A lysine, its long charged side chain set among the leucines and alanines of a helix, marks the site this nanobody faces on an acyl carrier protein from Gammaproteobacteria.

Target sequence: MERANLYLILKAELLNIAPEASLDDVDGNADLREELDLDSLDFLHLIIAIGKRIGVEIPEADYGRIHSLDALLDYLESSEALARKRS

Starting nanobody: QVKLQESGGGLVQPGGSLRLSCASSVPLSDFLVVGWYRQAPGKQRELVAGITDEGVTDYADSVKGRFTISRDDAKNTVFLQMNSLTTEDTAVYYCNAVPYLSGSTYAYWGQGTQVTVSS

Backbone model:
Amino acid sequence: MERANLYLILKAELLNIAPEASLDDVDGNADLREELDLDSLDFLHLIIAIGKRIGVEIPEADYGRIHSLDALLDYLESSEALARKRS
Amino acid sequence: QVKLQESGGGLVQPGGSLRLSCASSVPLSDFLVVGWYRQAPGKQRELVAGITDEGVTDYADSVKGRFTISRDDAKNTVFLQMNSLTTEDTAVYYCNAVPYLSGSTYAYWGQGTQVTVSS
Repeated sequence: MERANLYLILKAELLNIAPEASLDDVDGNADLREELDLDSLDFLHLIIAIGKRIGVEIPEADYGRIHSLDALLDYLESSEALARKRS
Repeated sequence: QVKLQESGGGLVQPGGSLRLSCASSVPLSDFLVVGWYRQAPGKQRELVAGITDEGVTDYADSVKGRFTISRDDAKNTVFLQMNSLTTEDTAVYYCNAVPYLSGSTYAYWGQGTQVTVSS
């Protein structure tokens, strides 16, 4: 899956959880929760939602690795590629 | 097999318009995302526009305000309306679709349609 497709899916899931949020001006290295003004519960819901959409399970042990937009997209790209190789 | 067929490309003068179509052999509701990519000679393939099953869109900065993606689920077709074309828009344009069934495939690609913007 192209990274641009993952970004668009993430954008759609974000709008479902936080309709006034926007990814348009988010610095890819900045803390994603701070950039989007998300509380811990909204962030958890976003992670669960995107994982379900692309068929990737994100274990809680990995939540510390997905602090920024770029870190999340990198994680999802790697995890989706591994899931497809196993199937 | 899912097939995506692009059409509507061609030769157009700067400032002109074209409308690209991507016809799918299956319902668009089978896809999470459908979009348009382009590749100019000597350049990497880049996103132009995408649209989700829920209608959320994204555009490359270079085309914002000039290009509009839309979908017609009754026709199994995604459109790209391209206005105010410049020579920088010259490329092969590809349709791309990401299926819901993530365990079965990556994405589907069309064969491409050439768009040439020249005086």

Every structure and every effect on binding here is computed, not measured. Residues are numbered sequentially along each chain, not by an antibody scheme. Each variant is compared with the parent sequence, the best design up to that point.

## Position 58

Q: The binder's Asp58, in CDR2, forms a salt bridge with target Lys11, rests against Tyr7 and lies near the like-charged Asp24. Is the D58A variant predicted to bind less well than the parent sequence?

A: Yes, far less well. Alanine touches target Tyr7 and Leu8 but cannot pair with Lys11. The salt bridge appears to be worth much more than any relief from repulsion by Asp24.

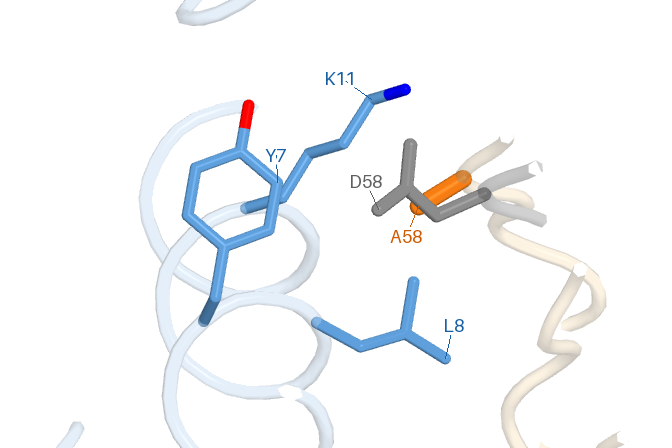
D58A beside target Tyr7, Leu8 and Lys11, with the old side chain gray, the new one orange and target residues blue. Here and below, any dashes link polar atoms that lie close in one sampled model; the discussion ignores those that don't recur across predictions.

## Positions 52, 96 and 100

Q: Binder Thr52 (CDR2) lies against target Leu8. In CDR3, Asn96 hydrogen-bonds to target Asn5 and Tyr100 grazes Arg53. Does T52P+N96F+Y100Q weaken or strengthen the predicted association?

A: It weakens it greatly, and no reliable bound arrangement emerges. Proline may distort CDR2, and phenylalanine cannot make the bond to target Asn5, but no single mutation can be blamed.

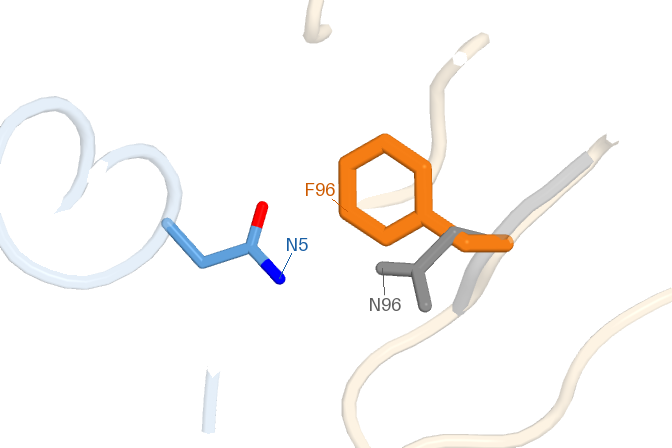
N96F near target Asn5, with the variant laid onto the earlier design's pose.

## Positions 32, 100 and 103

Q: Binder Leu32 (CDR1) contacts target Ile9 and Arg53, while Tyr100 and Gly103 (CDR3) only brush target Arg53 and Ser87, respectively. Which direction does predicted affinity move with L32I+Y100L+G103S?

A: Upward, and this variant becomes the parent sequence. Ile32 keeps both contacts, Leu100 still skims target Arg53, and Ser103 grazes Arg84. Such similar contacts do not explain the gain or show which mutation supplies it.

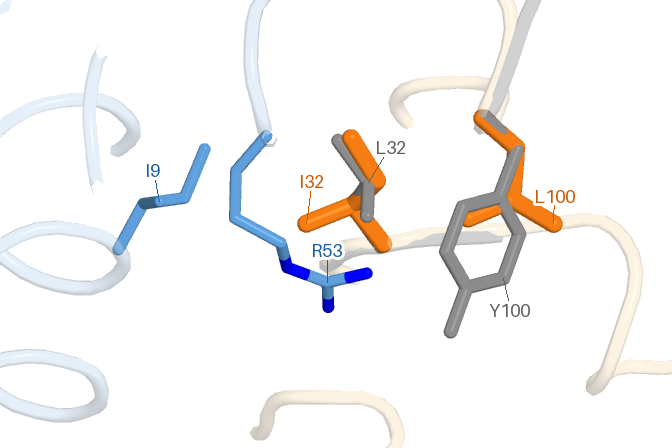
L32I and Y100L with target Ile9 and Arg53.

## Position 51

Q: Binder Ile51, in CDR2, makes only glancing contact with target Leu8. Would I51V be expected to bind less well?

A: No, about as well, and the parent sequence stays. Valine grazes the same leucine, so the missing carbon probably contributes little.

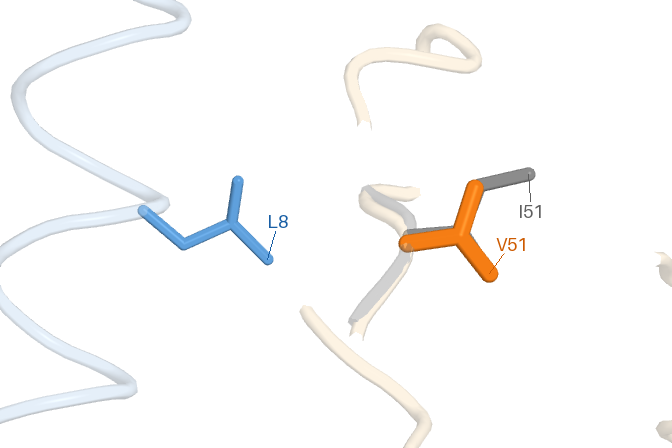
I51V beside target Leu8.

## Position 99

Q: Binder Pro99, in CDR3, has no lasting contact with the target. Does P99R weaken or strengthen the modelled association?

A: It strengthens it, and the mutation is carried forward. Arginine makes no lasting contact either, but binder Val33 now reaches target Asn5 and Leu8, and Asp58 reaches Leu8, while Val98 leaves Asn5. Removing proline's backbone constraint may let the loops settle differently.

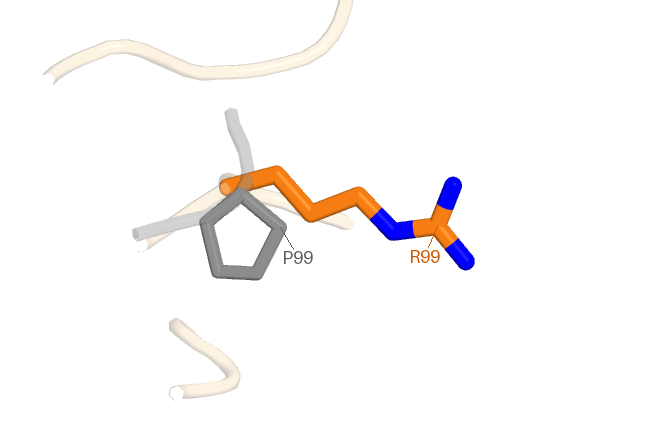
P99R, with no target residue close enough to be drawn.

## Position 56

Q: Binder Val56, in CDR2, nestles against target Lys11, Ala12 and Leu15. Which way does computed affinity move with V56D?

A: Downward. Aspartate keeps only Ala12. The binder also loses the Thr57 backbone hydrogen bond to target Lys11, the Glu54 bond to Asn16 and the Ile32 contact with Arg53. New salt bridges, from binder Glu54 to target Arg53 and binder Lys64 to target Asp24, do not compensate. A charge seems ill suited to this largely nonpolar patch.

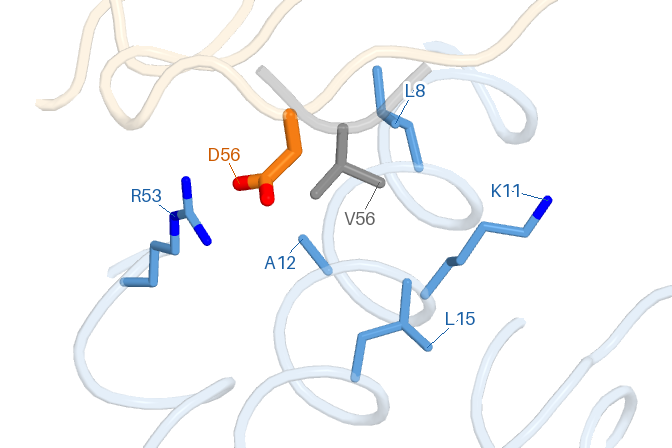
V56D among target Leu8, Lys11, Ala12, Leu15 and Arg53.

## Positions 52, 53 and 58

Q: In the binder's CDR2, Thr52 touches target Leu8, Asp53 pairs with target Arg53, and Asp58 pairs with Lys11 while touching Tyr7 and Leu8. Is T52F+D53E+D58N predicted to bind less well?

A: Yes, far less well, with no dependable placement on the target. Losing the charge at binder position 58 fits the D58A result, though the bulky phenylalanine or longer glutamate could also contribute.

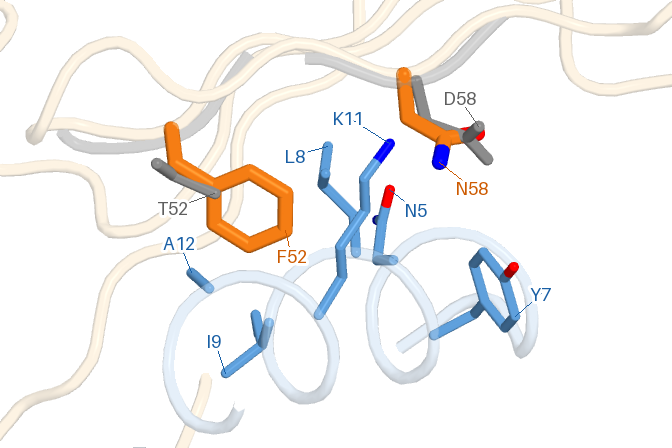
D58N and T52F near target Tyr7, Leu8 and Lys11, with the variant laid onto the earlier design's pose.

## Position 102

Q: Binder Ser102, in CDR3, makes no persistent target contact. Does S102E weaken or strengthen the predicted association?

A: It does neither, so the serine stays. Glutamate also finds no partner, which probably explains why its charge is tolerated.

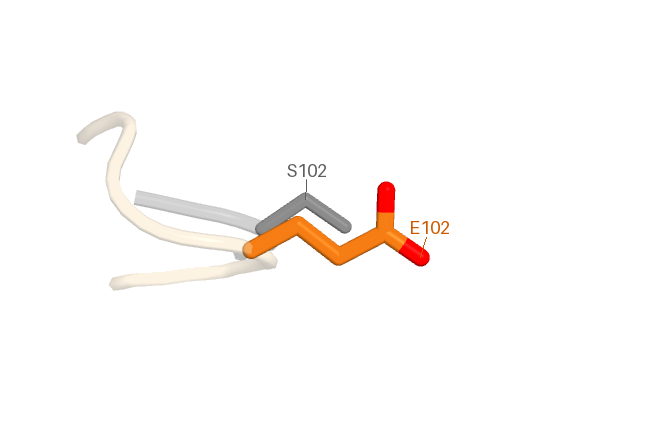
S102E, with no target residue near enough to show.

## Position 104

Q: Binder Ser104, in CDR3, hydrogen-bonds to Ser87 at the target's C terminus. Which direction does modelled affinity move with S104L?

A: Upward, and Leu104 joins the parent sequence. Leucine lies against target Ala83 and Ser87, and binder Leu100 gains contact with target Ile54. Covering nonpolar surface plausibly pays more than a hydrogen bond to a chain end, where water can compete.

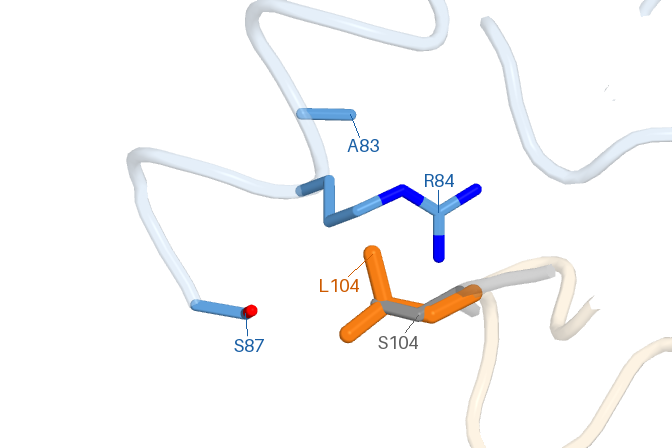
S104L with target Ala83, Arg84 and Ser87.

## Position 33

Q: Binder Val33, in CDR1, sits against target Asn5, Leu8 and Ile9. Would V33G be expected to bind less well?

A: Yes, less well. Glycine holds none of these contacts, and binder Asp58 loses target Leu8, although Val98 regains Asn5. Removing the side chain likely leaves a gap over the helix's hydrophobic face.

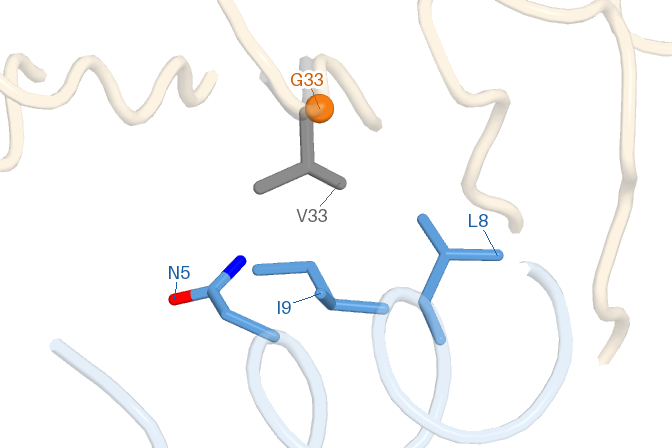
V33G opposite target Asn5, Leu8 and Ile9.

## Position 105

Q: Binder Thr105, in CDR3, now touches target Met1 and Ile54, hydrogen-bonds to Glu80 and Arg84, and makes a backbone bond to Arg84 too. Does T105D weaken or strengthen the computed association?

A: It weakens it. Aspartate keeps no stable contact, binder Leu100 leaves target Ile54, and binder Val33 and Asp58 leave Leu8. Threonine offers both a methyl group and a hydroxyl to this mixed surface, whereas a carboxylate may be repelled by target Glu80.

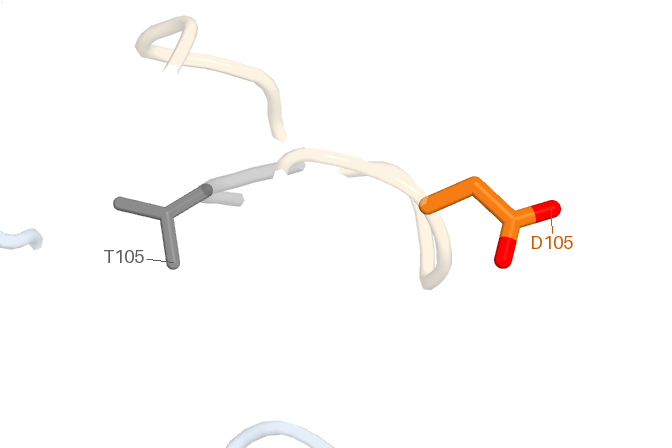
T105D with the old binder laid onto the new pose, and no target residue close enough to be drawn.

## Position 32

Q: Binder Ile32, in CDR1, rests on target Ile9 and Arg53. Which way does predicted affinity move with I32G?

A: Downward. Glycine merely grazes target Arg53, and binder Val33 loses Asn5 and Leu8. Binder Leu100 picks up target Ile9 and Arg53, but apparently cannot replace a hydrophobic side chain supplied by CDR1.

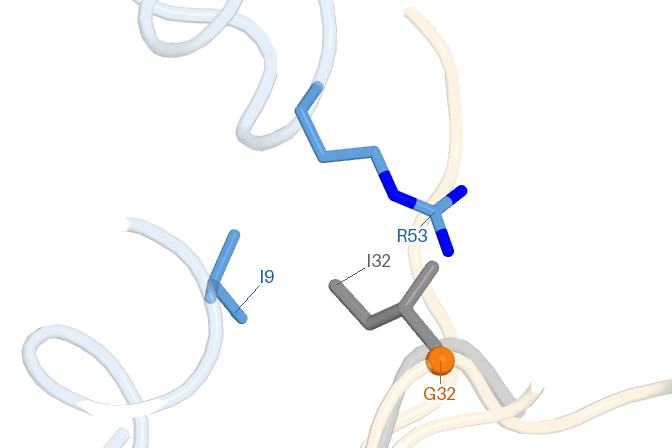
I32G with target Ile9 and Arg53.

## Positions 52, 54 and 57

Q: In CDR2, binder Thr52 touches target Leu8 and Ala12, binder Glu54 hydrogen-bonds to Asn16 near the like-charged Glu13, and the Thr57 backbone bonds to Lys11. Is T52L+E54I+T57Y predicted to bind less well?

A: Yes, by a large margin. Leu52 adds contact with target Ile9, but binder Ile54 and Tyr57 are disengaged. Binder Ile32 and Val33 both lose Ile9, and Val33 loses Leu8 too. Leucine may crowd out CDR1, though its effect cannot be separated from the lost hydrogen bonds.

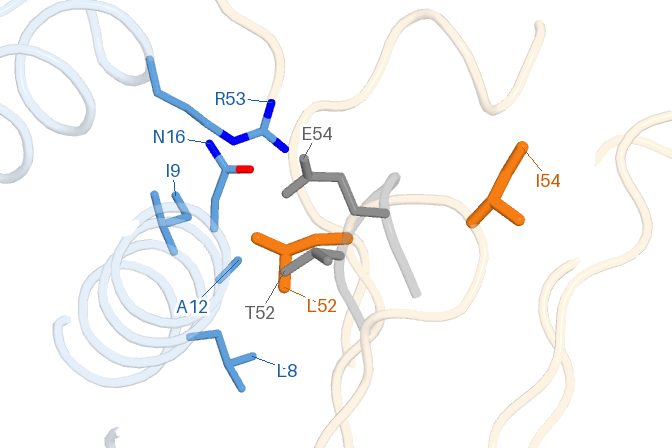
T52L and E54I with target Leu8, Ile9, Ala12, Asn16 and Arg53.

## Positions 32, 52 and 104

Q: Binder Ile32 contacts target Ile9 and Arg53, Thr52 contacts Leu8 and Ala12, and Leu104 contacts Ala83 and Ser87. Does I32A+T52S+L104I weaken or strengthen the modelled association?

A: It weakens it. Ala32 only brushes target Arg53, Ser52 only skims Leu8 and Ala12, and Ile104 has no lasting partner. Packing thins in all three loops, so the cost may be shared. The change at binder position 32 echoes I32G.

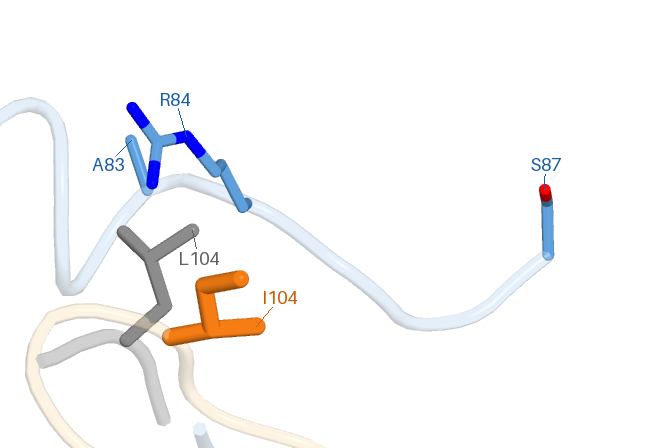
L104I near target Ala83, Arg84 and Ser87.

## Position 56 with leucine

Q: Binder Val56 meets target Lys11, Ala12 and Leu15. Which direction does computed affinity move with V56L?

A: Sharply downward. Leucine keeps all three and adds target Leu8, and binder Glu54 gains a salt bridge to target Arg53. However, the binder loses the Thr57 backbone bond to Lys11, the Asp58 contact with Tyr7 and the Ile32 contact with Arg53. The longer side chain may push its neighbours out of position.

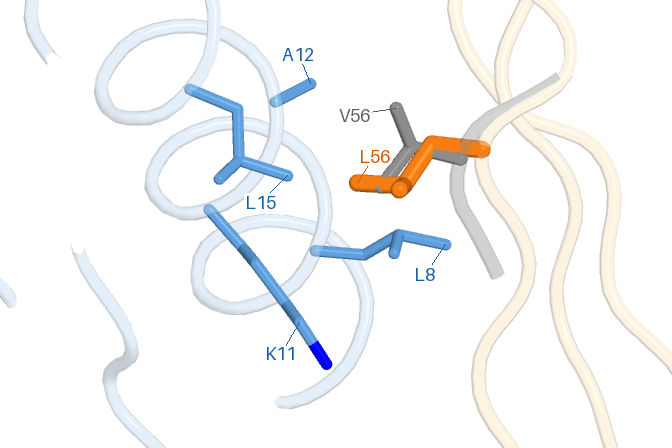
V56L against target Leu8, Lys11, Ala12 and Leu15.

## Position 106

Q: Binder Tyr106, in CDR3, touches target Arg84 in the starting design but has no stable contact in the parent sequence. Would Y106F be expected to bind less well?

A: No, about as well, and the tyrosine stays. Phenylalanine is equally uninvolved, suggesting that the hydroxyl matters little.

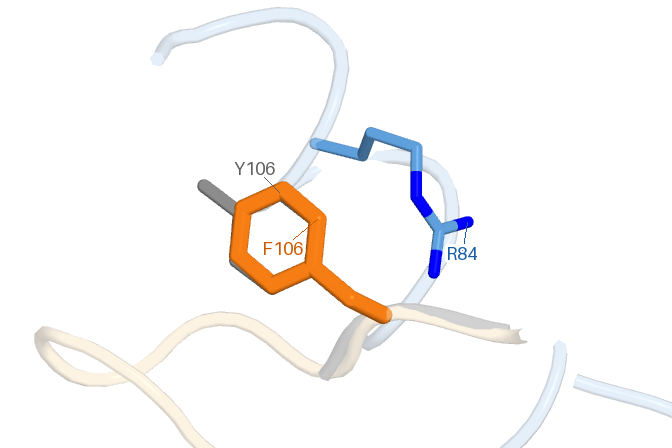
Y106F with target Arg84.

## Position 56 with tyrosine

Q: Binder Val56 lies on the patch formed by target Lys11, Ala12 and Leu15. Does V56Y weaken or strengthen the predicted association?

A: It weakens it. Like leucine, tyrosine adds target Leu8 but costs the same contacts from binder Ile32, Thr57 and Asp58. The contacts do not explain why the smaller leucine fares worse. All three replacements lose the backbone bond to target Lys11, suggesting that valine's compact shape helps seat the loop.

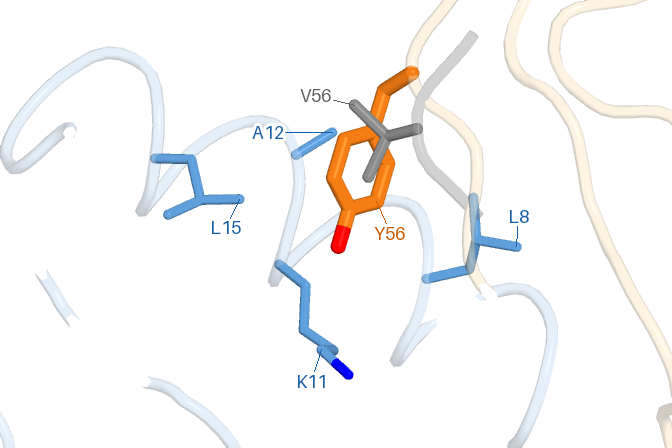
V56Y against target Leu8, Lys11, Ala12 and Leu15.

## What the target wants

The best design carries L32I+P99R+Y100L+G103S+S104L. It is predicted to bind far better than the starting nanobody, and its interface is modelled with confidence.

Final sequence: QVKLQESGGGLVQPGGSLRLSCASSVPLSDFIVVGWYRQAPGKQRELVAGITDEGVTDYADSVKGRFTISRDDAKNTVFLQMNSLTTEDTAVYYCNAVRLLSSLTYAYWGQGTQVTVSS

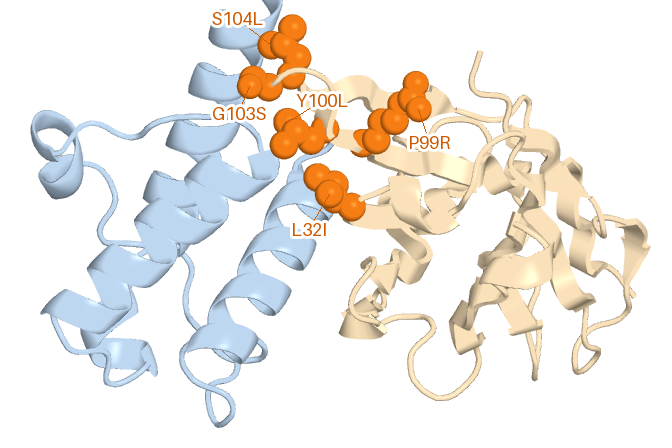
The final complex, with the target pale blue, the binder pale orange and side chains that differ from the start as orange spheres.

Along the target's first helix, the predictions favor closely fitted aliphatic side chains: binder Ile32 and Val33 over target Leu8 and Ile9, and Val56 against Lys11, Ala12 and Leu15. They also favor an acid at binder position 58 to pair with target Lys11, beside the backbone bond from Thr57. At the target's C-terminal end, they favor leucine at binder position 104 against Ala83, and threonine at 105 bonding to Glu80 and Arg84. Arginine is preferred to proline at binder position 99, apparently for indirect reasons.

Binder Thr52, Asp53, Glu54 and Asn96 also contact the target, but they change only in combinations, so their individual worth is unknown. Framework residues Tyr37, Arg45, Leu47 and Trp109 meet the target's N-terminal end and remain untested. Binder positions 51, 102 and 106 tolerate the substitutions tried.

The predictions argue against stripping the side chains from binder positions 32 and 33, removing the charge at 58, placing aspartate at 56 or 105, and enlarging Val56, where extra contact comes at its neighbours' expense.